# A minibinder meets a cupin, side chain by side chain

A tryptophan, with its broad double ring, marks the site we are looking at: a cluster of aromatic and greasy side chains beside an exposed strand and loop. The target is a cupin type-2 domain-containing protein.

Here is its sequence: MGTMKSSTLQVKHSNEPDESRPFTAHGHADIHKIGQGAVMRAVFEPGWRWSVDVAPIAGTKSCQAPHLGYVISGKMIVRMDDGSEQQLGPGDFFHIAPGHDGWVIGDEPCVMVDFAGYEDYAKRRTPAVSSERTREAVPREKH

And here is our starting minibinder: MSEEERRLERLKREARRIYREIERLEREGDDARTKRRIERLKQELIRVYRKMRKFYEKNGYDFFFFLF

The predicted pose of the binder on its target:
């Protein structure tokens, strides 16, 4: 029938996040729900450092989350727990394993998008029986 | 909606309220009185986020809470 289903195309501007989470200082992260999942756009202001600004919330010495994303602007250093370091800058795609610290360098904000949680979020938001598939699927367990 | 889900939504609303107030204050200036208000709000935000972190850990959403 028509190819223009009511939910087949979704466009959202970065100025209208579904949730915004400031760091303890020096910036914030925005969650954008899109499609069945979510992506994150973060603004790290100069002076931001994970081990200072996020660790008090996380309760760990380094970030234990994996990341997969893209740098829109600004520069950041990522230091892995083994001591290796690499600078990220505009145009870089990155994959970062668990166990790292990161901090903004220079006088400009570092802005990036992180896609690492999209699929995990989509699975929990789309319960197995939401479309009456007769499945007993246990969305409560898999949220 | 479960009671835990209602609690998480209340925490998200509180975090958004605190965040908007911090943003507003940062735009109005950075005199000493304003900086003290912002610092108090940041401490409240840490407390709210720690509660949200526990919910996400219980439900397996580590990615959306622990950035970089």
């Amino acid at each position: 029938m028509g190819t223009m289903k009511s939910s087949t195309l979704q466009v959202k501007h970065s100025n209208e996040p579904d949730e915004s989470r400031p760091f303890t200082a020096h910036g914030h992260a925005d969650i954008h729900k899109i499609g069945q999942g979510a992506v994150m756009r973060a603004v790290f202001e100069p002076g931001w450092r994970w081990s200072v600004d996020v660790a008090p919330i996380a309760g760990t010495k380094s970030c234990q989350a994996p990341h997969l994303g893209y740098v829109i602007s600004g520069k950041m250093i990522v230091r892995m727990d083994d001591g290796s370091e690499q600078q990220l800058g505009p145009g870089d795609f990155f994959h970062i394993a668990p166990g790292h610290d990161g901090w903004v360098i220079g006088d400009e904000p570092c802005v990036m998008v992180d896609f690492a949680g999209y699929e995990d979020y989509a699975k929990r938001r789309t319960p197995a029986v939401s479309s009456e598939r007769t499945r007993e699927a246990v969305p409560r367990e898999k949220h | 909606m479960s009671e835990e889900e209602r609690r998480l939504e209340r925490l998200k609303r509180e975090a958004r309220r605190i965040y908007r107030e911090i943003e507003r204050l940062e735009r109005e200036g950075d005199d000493a009185r304003t900086k003290r208000r912002i610092e108090r709000l940041k401490q409240e935000l840490i407390r709210v986020y720690r509660k949200m972190r526990k919910f996400y850990e219980k439900n397996g959403y580590d990615f959306f809470f622990f950035l970089f």

Every structure and binding change here comes from computer prediction, not from measurement.

The binder has two helices and a phenylalanine-rich tail. The helices lie along the target's Glu19 to Ala25 and reach its Ile57, while the binder's last residue, Phe68, nestles in the cluster and hydrogen-bonds through its backbone to the target's Trp50. We compare each design with the best so far, the baseline.

## I46Y and Y49P

Computed against the baseline, I46Y with Y49P is strongly negative for binding. In the second helix, Ile46 rests on the target's Thr24, and Tyr49 on its Arg21, Pro22 and Ile57. The variant cannot be placed reliably. Proline removes a broad ring and probably distorts the helix, though the neighbouring replacement may contribute.

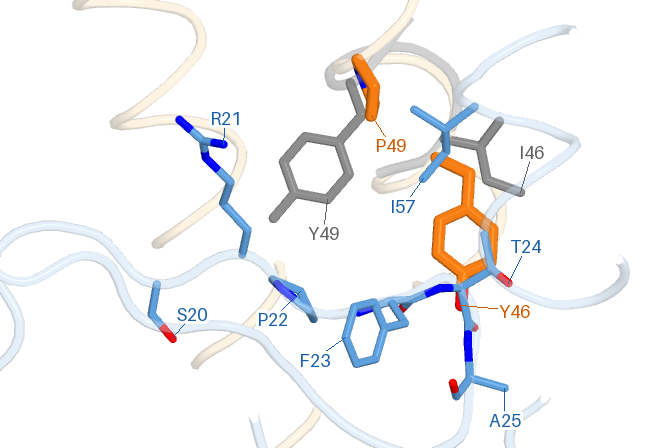
Y49P and I46Y laid onto the earlier pose near target Arg21, Pro22 and Ile57, with old side chains gray, new ones orange and target residues blue. Only one of the repeated predictions is pictured each time, with dashes for its possible hydrogen bonds; the description keeps to bonds found in a majority of the models.

## F63I and F64Y

For this binder, F63I with F64Y is predicted to be binding-neutral. Tail position 63 stays free of the target. Position 64 gives up the target's Ile31, Ala38, Gly117 and Tyr121, while the binder's Phe66 finds target Arg21. Perhaps the tail compensates by rearranging.

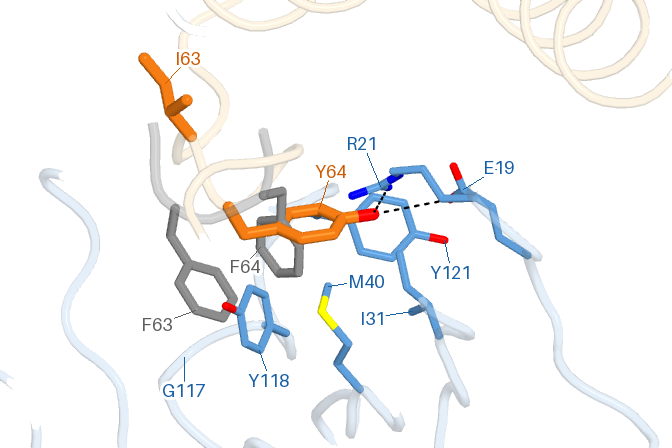
F64Y and F63I near target Ile31, Gly117 and Tyr121.

## I46L and F63Q

The binder bearing I46L and F63Q underperforms the baseline in prediction. Ile46 leans on the target's Thr24, Phe63 has no lasting partner, and the variant's placement is too uncertain to explain the loss.

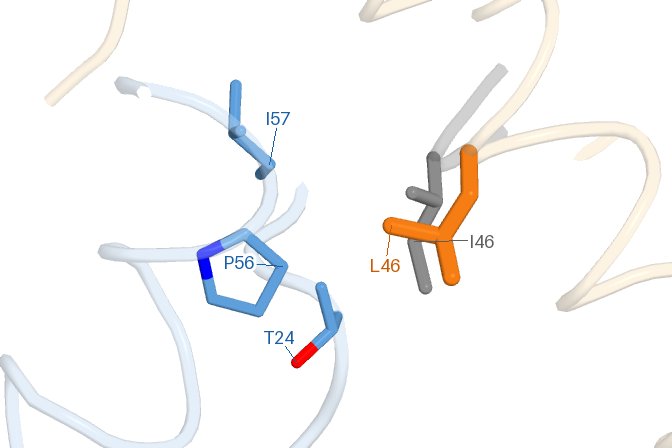
I46L near target Thr24, Pro56 and Ile57.

## I22K and L67F

With I22K and L67F, the binder is predicted to bind much more readily. In the first helix, Lys22 hydrogen-bonds to the backbone of the target's Thr24, which isoleucine's side chain cannot do. In the tail, Phe67 keeps target Phe23 and trades Met40 for Val54, greasy company for a ring. Either could help, and we carry both forward.

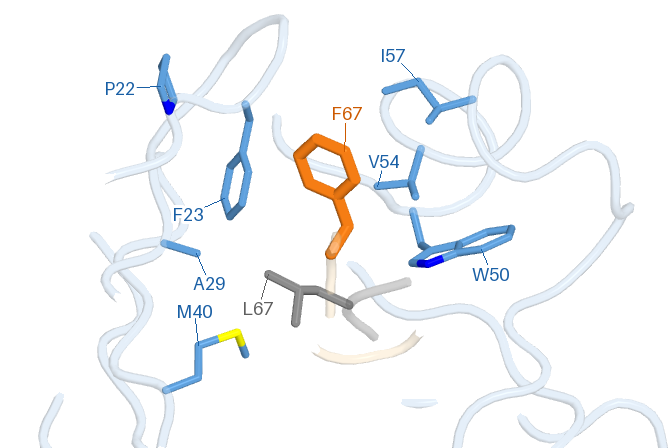
L67F near target Phe23, Met40 and Val54.

## D31G, F63P, F65Y and F67L

D31G, F63P, F65Y and F67L together compute as negative for binding. Position 31, between the helices, stays clear of the target. Pro63 meets the target's Gly117, Tyr65 leaves its Ile31, Ala38 and Tyr121 for Arg21, and Leu67 leaves its Phe23 and Val54 for Ala65. The binder's Phe68 loses its backbone bond, so the tail may be less well seated.

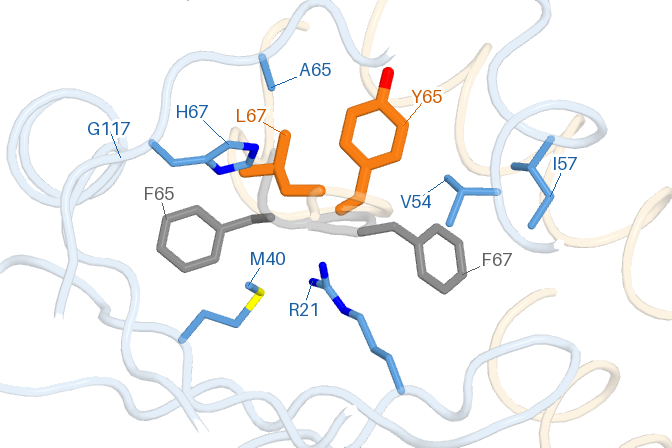
F67L and F65Y near target Arg21, Val54 and Ala65.

## R16V and I38V

R16V with I38V is predicted to help binding. In the first helix, Val16 settles against the target's Ser20, where arginine had no steady partner; position 38, in the second, stays uninvolved. The binder shifts, and its Tyr19 hydrogen-bonds to the backbone of target His26 and Gly27. A smaller side chain may allow a closer approach. This becomes our baseline.

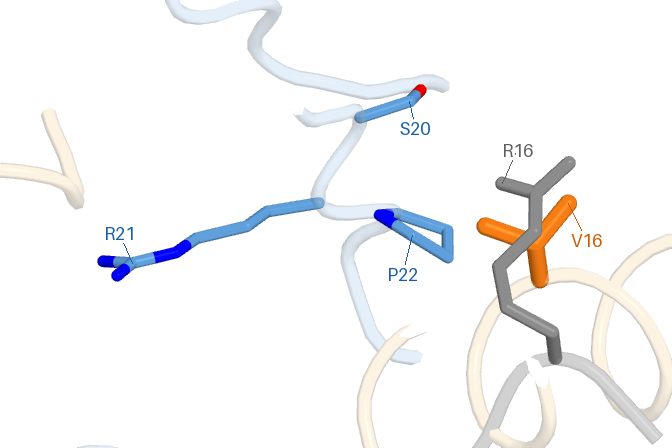
R16V near target Ser20, Arg21 and Pro22.

## F64Y and F65K

The design bearing F64Y and F65K performs like the baseline in prediction. Position 64 goes from resting on the target's Gln64 and Ala65 to grazing Ala65. Lys65 keeps target Gly117 and exchanges Tyr121 for a salt bridge with Asp120, plausibly offsetting the lost packing.

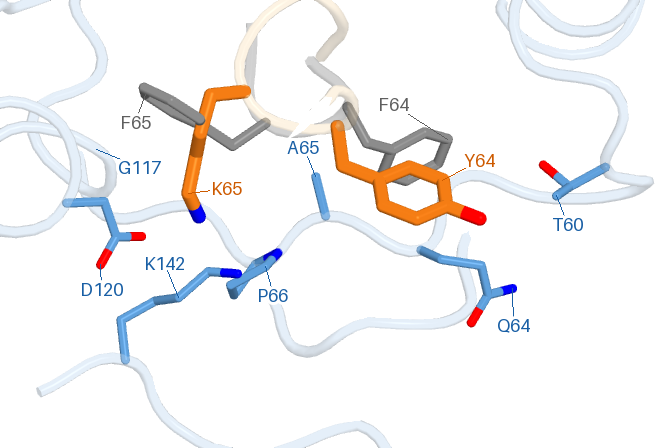
F65K and F64Y near target Ala65, Gly117 and Asp120.

## Y19W and D62I

Given Y19W and D62I, the binder is expected to bind less readily. Its Trp19 lies against the target's Pro22 and His28 but forfeits the backbone bonds to His26 and Gly27, presumably for want of tyrosine's hydroxyl. Tail position 62 merely switches from brushing target Arg124 to brushing Glu119.

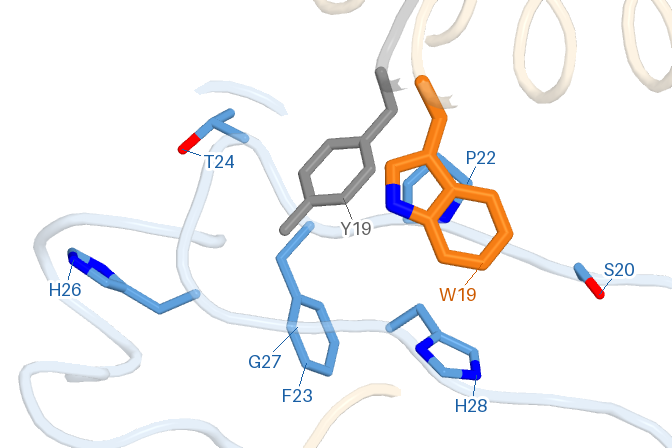
Y19W near target Pro22, His26, Gly27 and His28.

## Y56E and F63Y

Against the baseline, Y56E with F63Y computes as negative for binding. Glu56, ending the second helix, turns a hydrogen bond with the target's Arg21 into a salt bridge, while position 63 loses a faint touch on target Ile57. But the binder's Val16 and Tyr19 lose their Ser20 contact and backbone bonds, which may outweigh the charge pair.

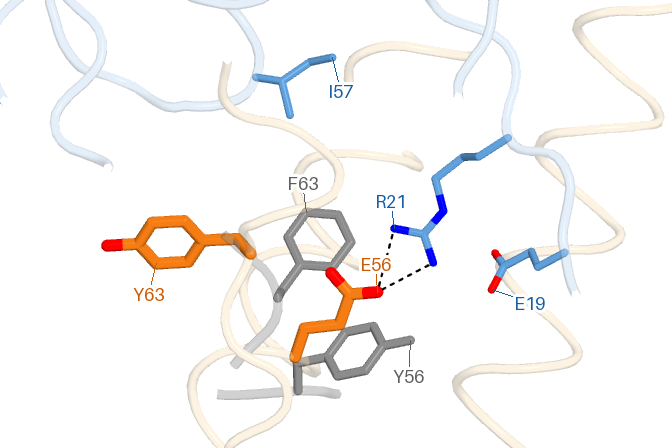
F63Y and Y56E near target Glu19, Arg21 and Ile57.

## G60Y and D62Y

Here G60Y with D62Y is predicted to hinder binding. Gly60, at the tail's base, has no partner, and Asp62 skims the target's Arg124. Both new rings only graze target Asp120, and the same Val16 and Tyr19 contacts disappear. Losing glycine's flexibility may matter.

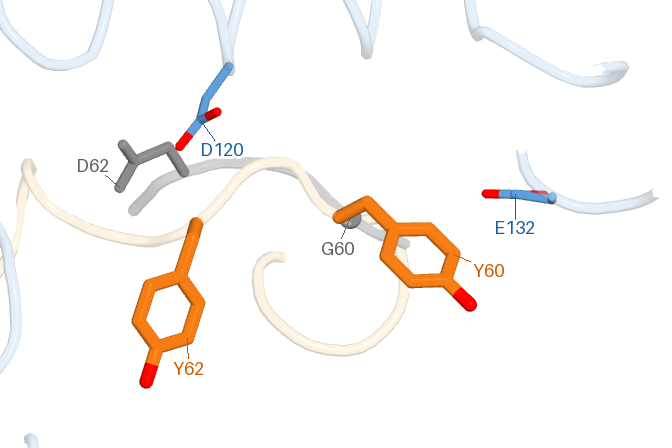
G60Y and D62Y, with the old binder laid onto the new pose, near target Asp120 and Glu132.

## V16A, Y61T, F65Y and F68R

The binder bearing V16A, Y61T, F65Y and F68R falls far below the baseline in prediction. Ala16 leaves the target's Ser20, Thr61 hardly reaches its Arg124, and Tyr65 keeps the old partners. Arg68 abandons target Phe44, His67, Phe94, Met112 and the Trp50 bond, contacting only Met40. A charge suits that greasy cluster poorly, making it our likeliest suspect.

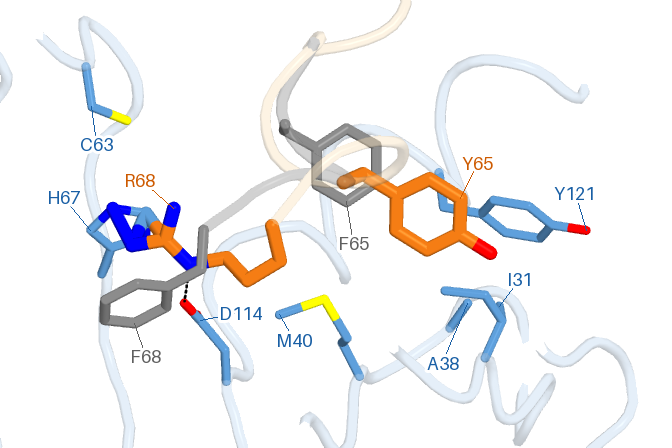
F68R and F65Y near target Met40, His67 and Tyr121.

## Y56D and F66Y

With Y56D and F66Y, the binder is predicted to bind far less readily. Short Asp56 loses tyrosine's hydrogen bond to the target's Arg21, and Tyr66 leaves that arginine for target Ile31 and Gly117. Releasing it on both sides may unsettle the first helix, whose Val16 slips off target Ser20.

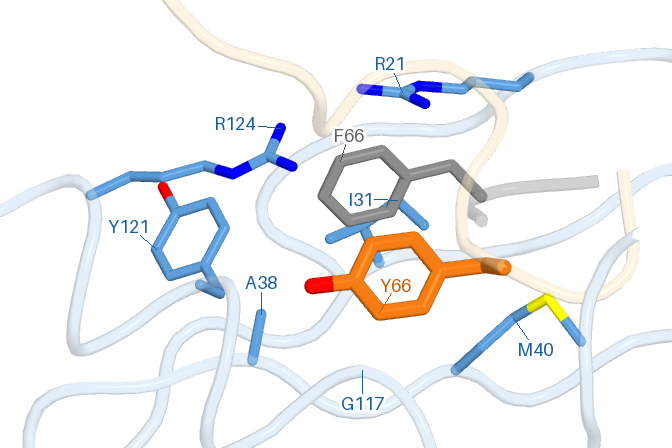
F66Y near target Arg21, Ile31 and Gly117.

## D62I and F67G

D62I with F67G computes as strongly negative for binding. Position 62 loses its light touch on the target's Arg124. Gly67 gains a backbone bond to target His67 but surrenders the ring that brushed Met40, Val54 and Ile57. The tail may need that bulk; the binder's Tyr19 also loses its backbone bonds.

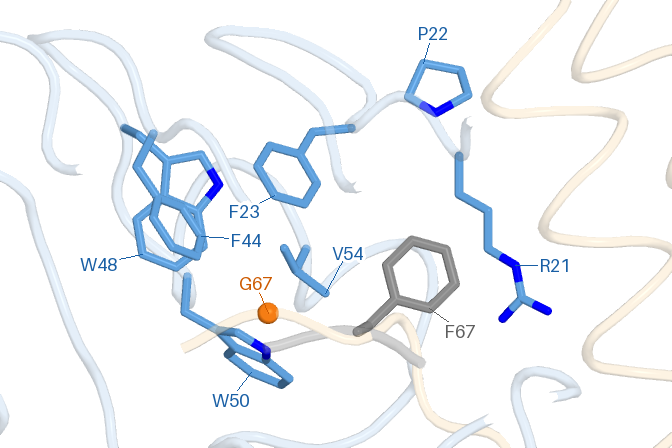
F67G near target Phe23, Trp50 and Val54.

## E23R, R50A, M52K and F55Y

Together, E23R, R50A, M52K and F55Y are predicted to help binding. Arg23, in the first helix, forms a new salt bridge with the target's Glu45. In the second, Lys52 turns a faint contact with target Glu19 into another, despite nearby Arg21. Ala50 drops a marginal contact with target Pro56, and position 55 remains free. Complementary charge is a plausible explanation, and all four go forward.

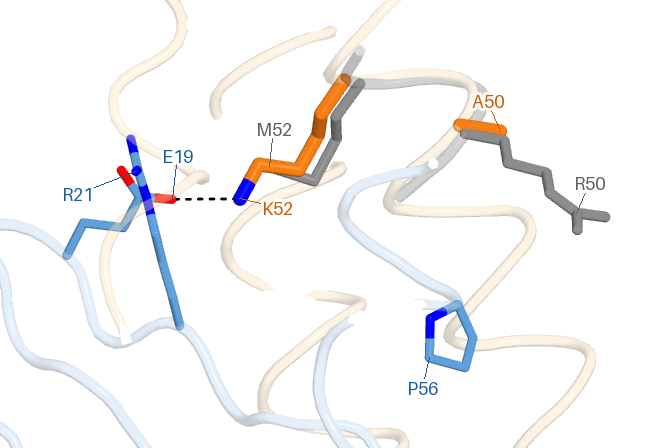
M52K and R50A near target Glu19, Arg21 and Pro56.

## Y19Q, K22F, L45K and F63I

The design bearing Y19Q, K22F, L45K and F63I badly underperforms the baseline in prediction. It replaces Tyr19 and Lys22, which hydrogen-bond to the target's loop backbone, along with Leu45, which skims target Pro22 to Thr24, and the unengaged Phe63. No dependable placement emerges; losing the grip on that loop is a reasonable guess.

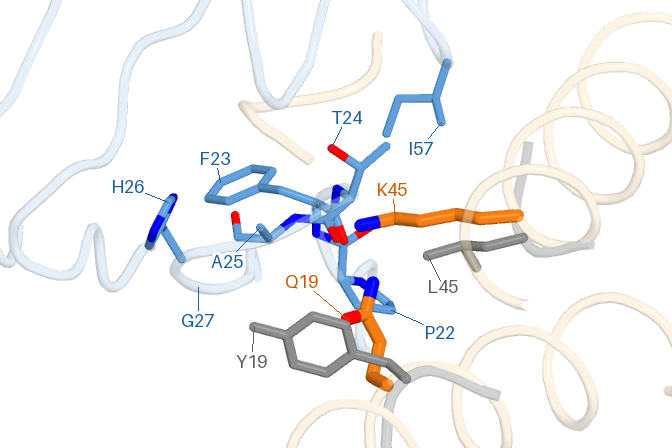
Y19Q and L45K laid onto the earlier pose near target Pro22, Thr24, His26 and Gly27.

## K58A and F66L

With K58A and F66L, the binder is expected to bind as before. Position 58, late in the second helix, stays off the target. Position 66 swaps glancing contacts around target Ala65 for one with Arg21, so little seems at stake.

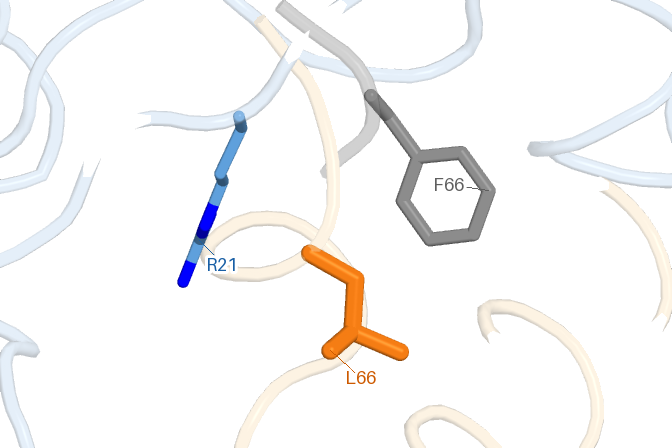
F66L, with the old binder laid onto the new pose, near target Arg21.

## K12L and F65N

K12L with F65N computes as negative for binding. In the first helix, Leu12 still touches the target's Glu19 but cannot form lysine's salt bridge. Asn65 leaves target Arg21 and only grazes Ala65, while the binder's Phe68 loses target Trp48 and His67. Either replacement could be responsible.

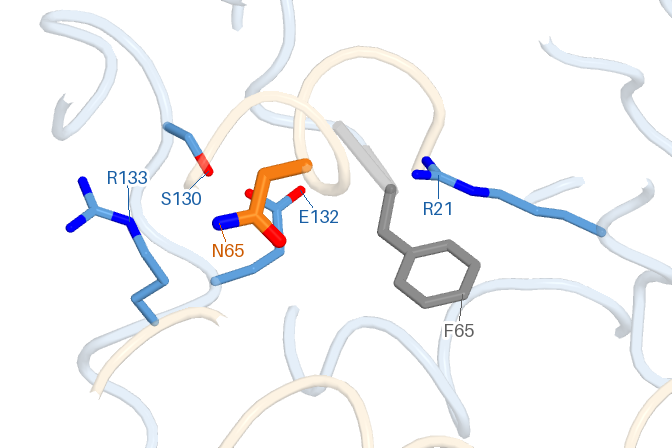
F65N near target Arg21.

## K12H and F67L

For this binder, K12H with F67L is predicted to be binding-neutral. His12 substitutes a hydrogen bond for the salt bridge with the target's Glu19, perhaps an adequate polar stand-in. Leu67 leaves target Met40 and brushes Arg21, so the ring appears dispensable in this setting.

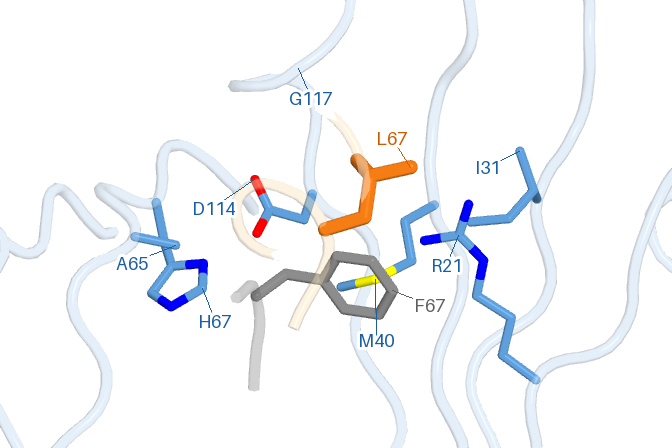
F67L near target Arg21, Met40 and His67.

## What this target wants

Our best design carries R16V, I22K, E23R, I38V, R50A, M52K, F55Y and L67F. It is predicted to bind far better than the start, with a confidently modelled interface.

Its sequence is: MSEEERRLERLKREAVRIYREKRRLEREGDDARTKRRVERLKQELIRVYAKKRKYYEKNGYDFFFFFF

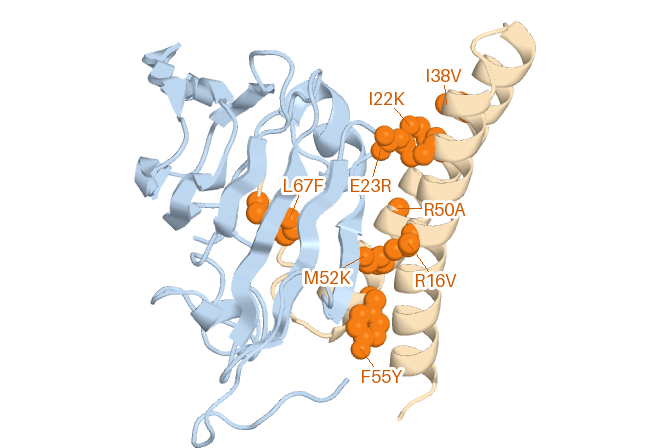
The final complex, target pale blue and binder pale orange, with side chains that differ from the start as orange spheres.

Because replacements come in groups, these lessons are inferences. On the binder's helices, the predictions favor Tyr19 and Lys22 bonding to the target's loop backbone, compact Val16 against its Ser20, and Tyr49 spanning its Pro22 and Ile57. They favor positive charges at binder positions 23 and 52, facing target Glu45 and Glu19, and lysine or histidine at 12.

In the tail, they favor Phe68 in the target's aromatic cluster and a sizeable hydrophobic residue at 67, while positions 64 to 66 tolerate some variation. They discourage proline in the second helix, acidic replacements for Tyr56, glycine at 67, arginine at 68, and new contacts gained at the cost of Tyr19's hold on the target's backbone.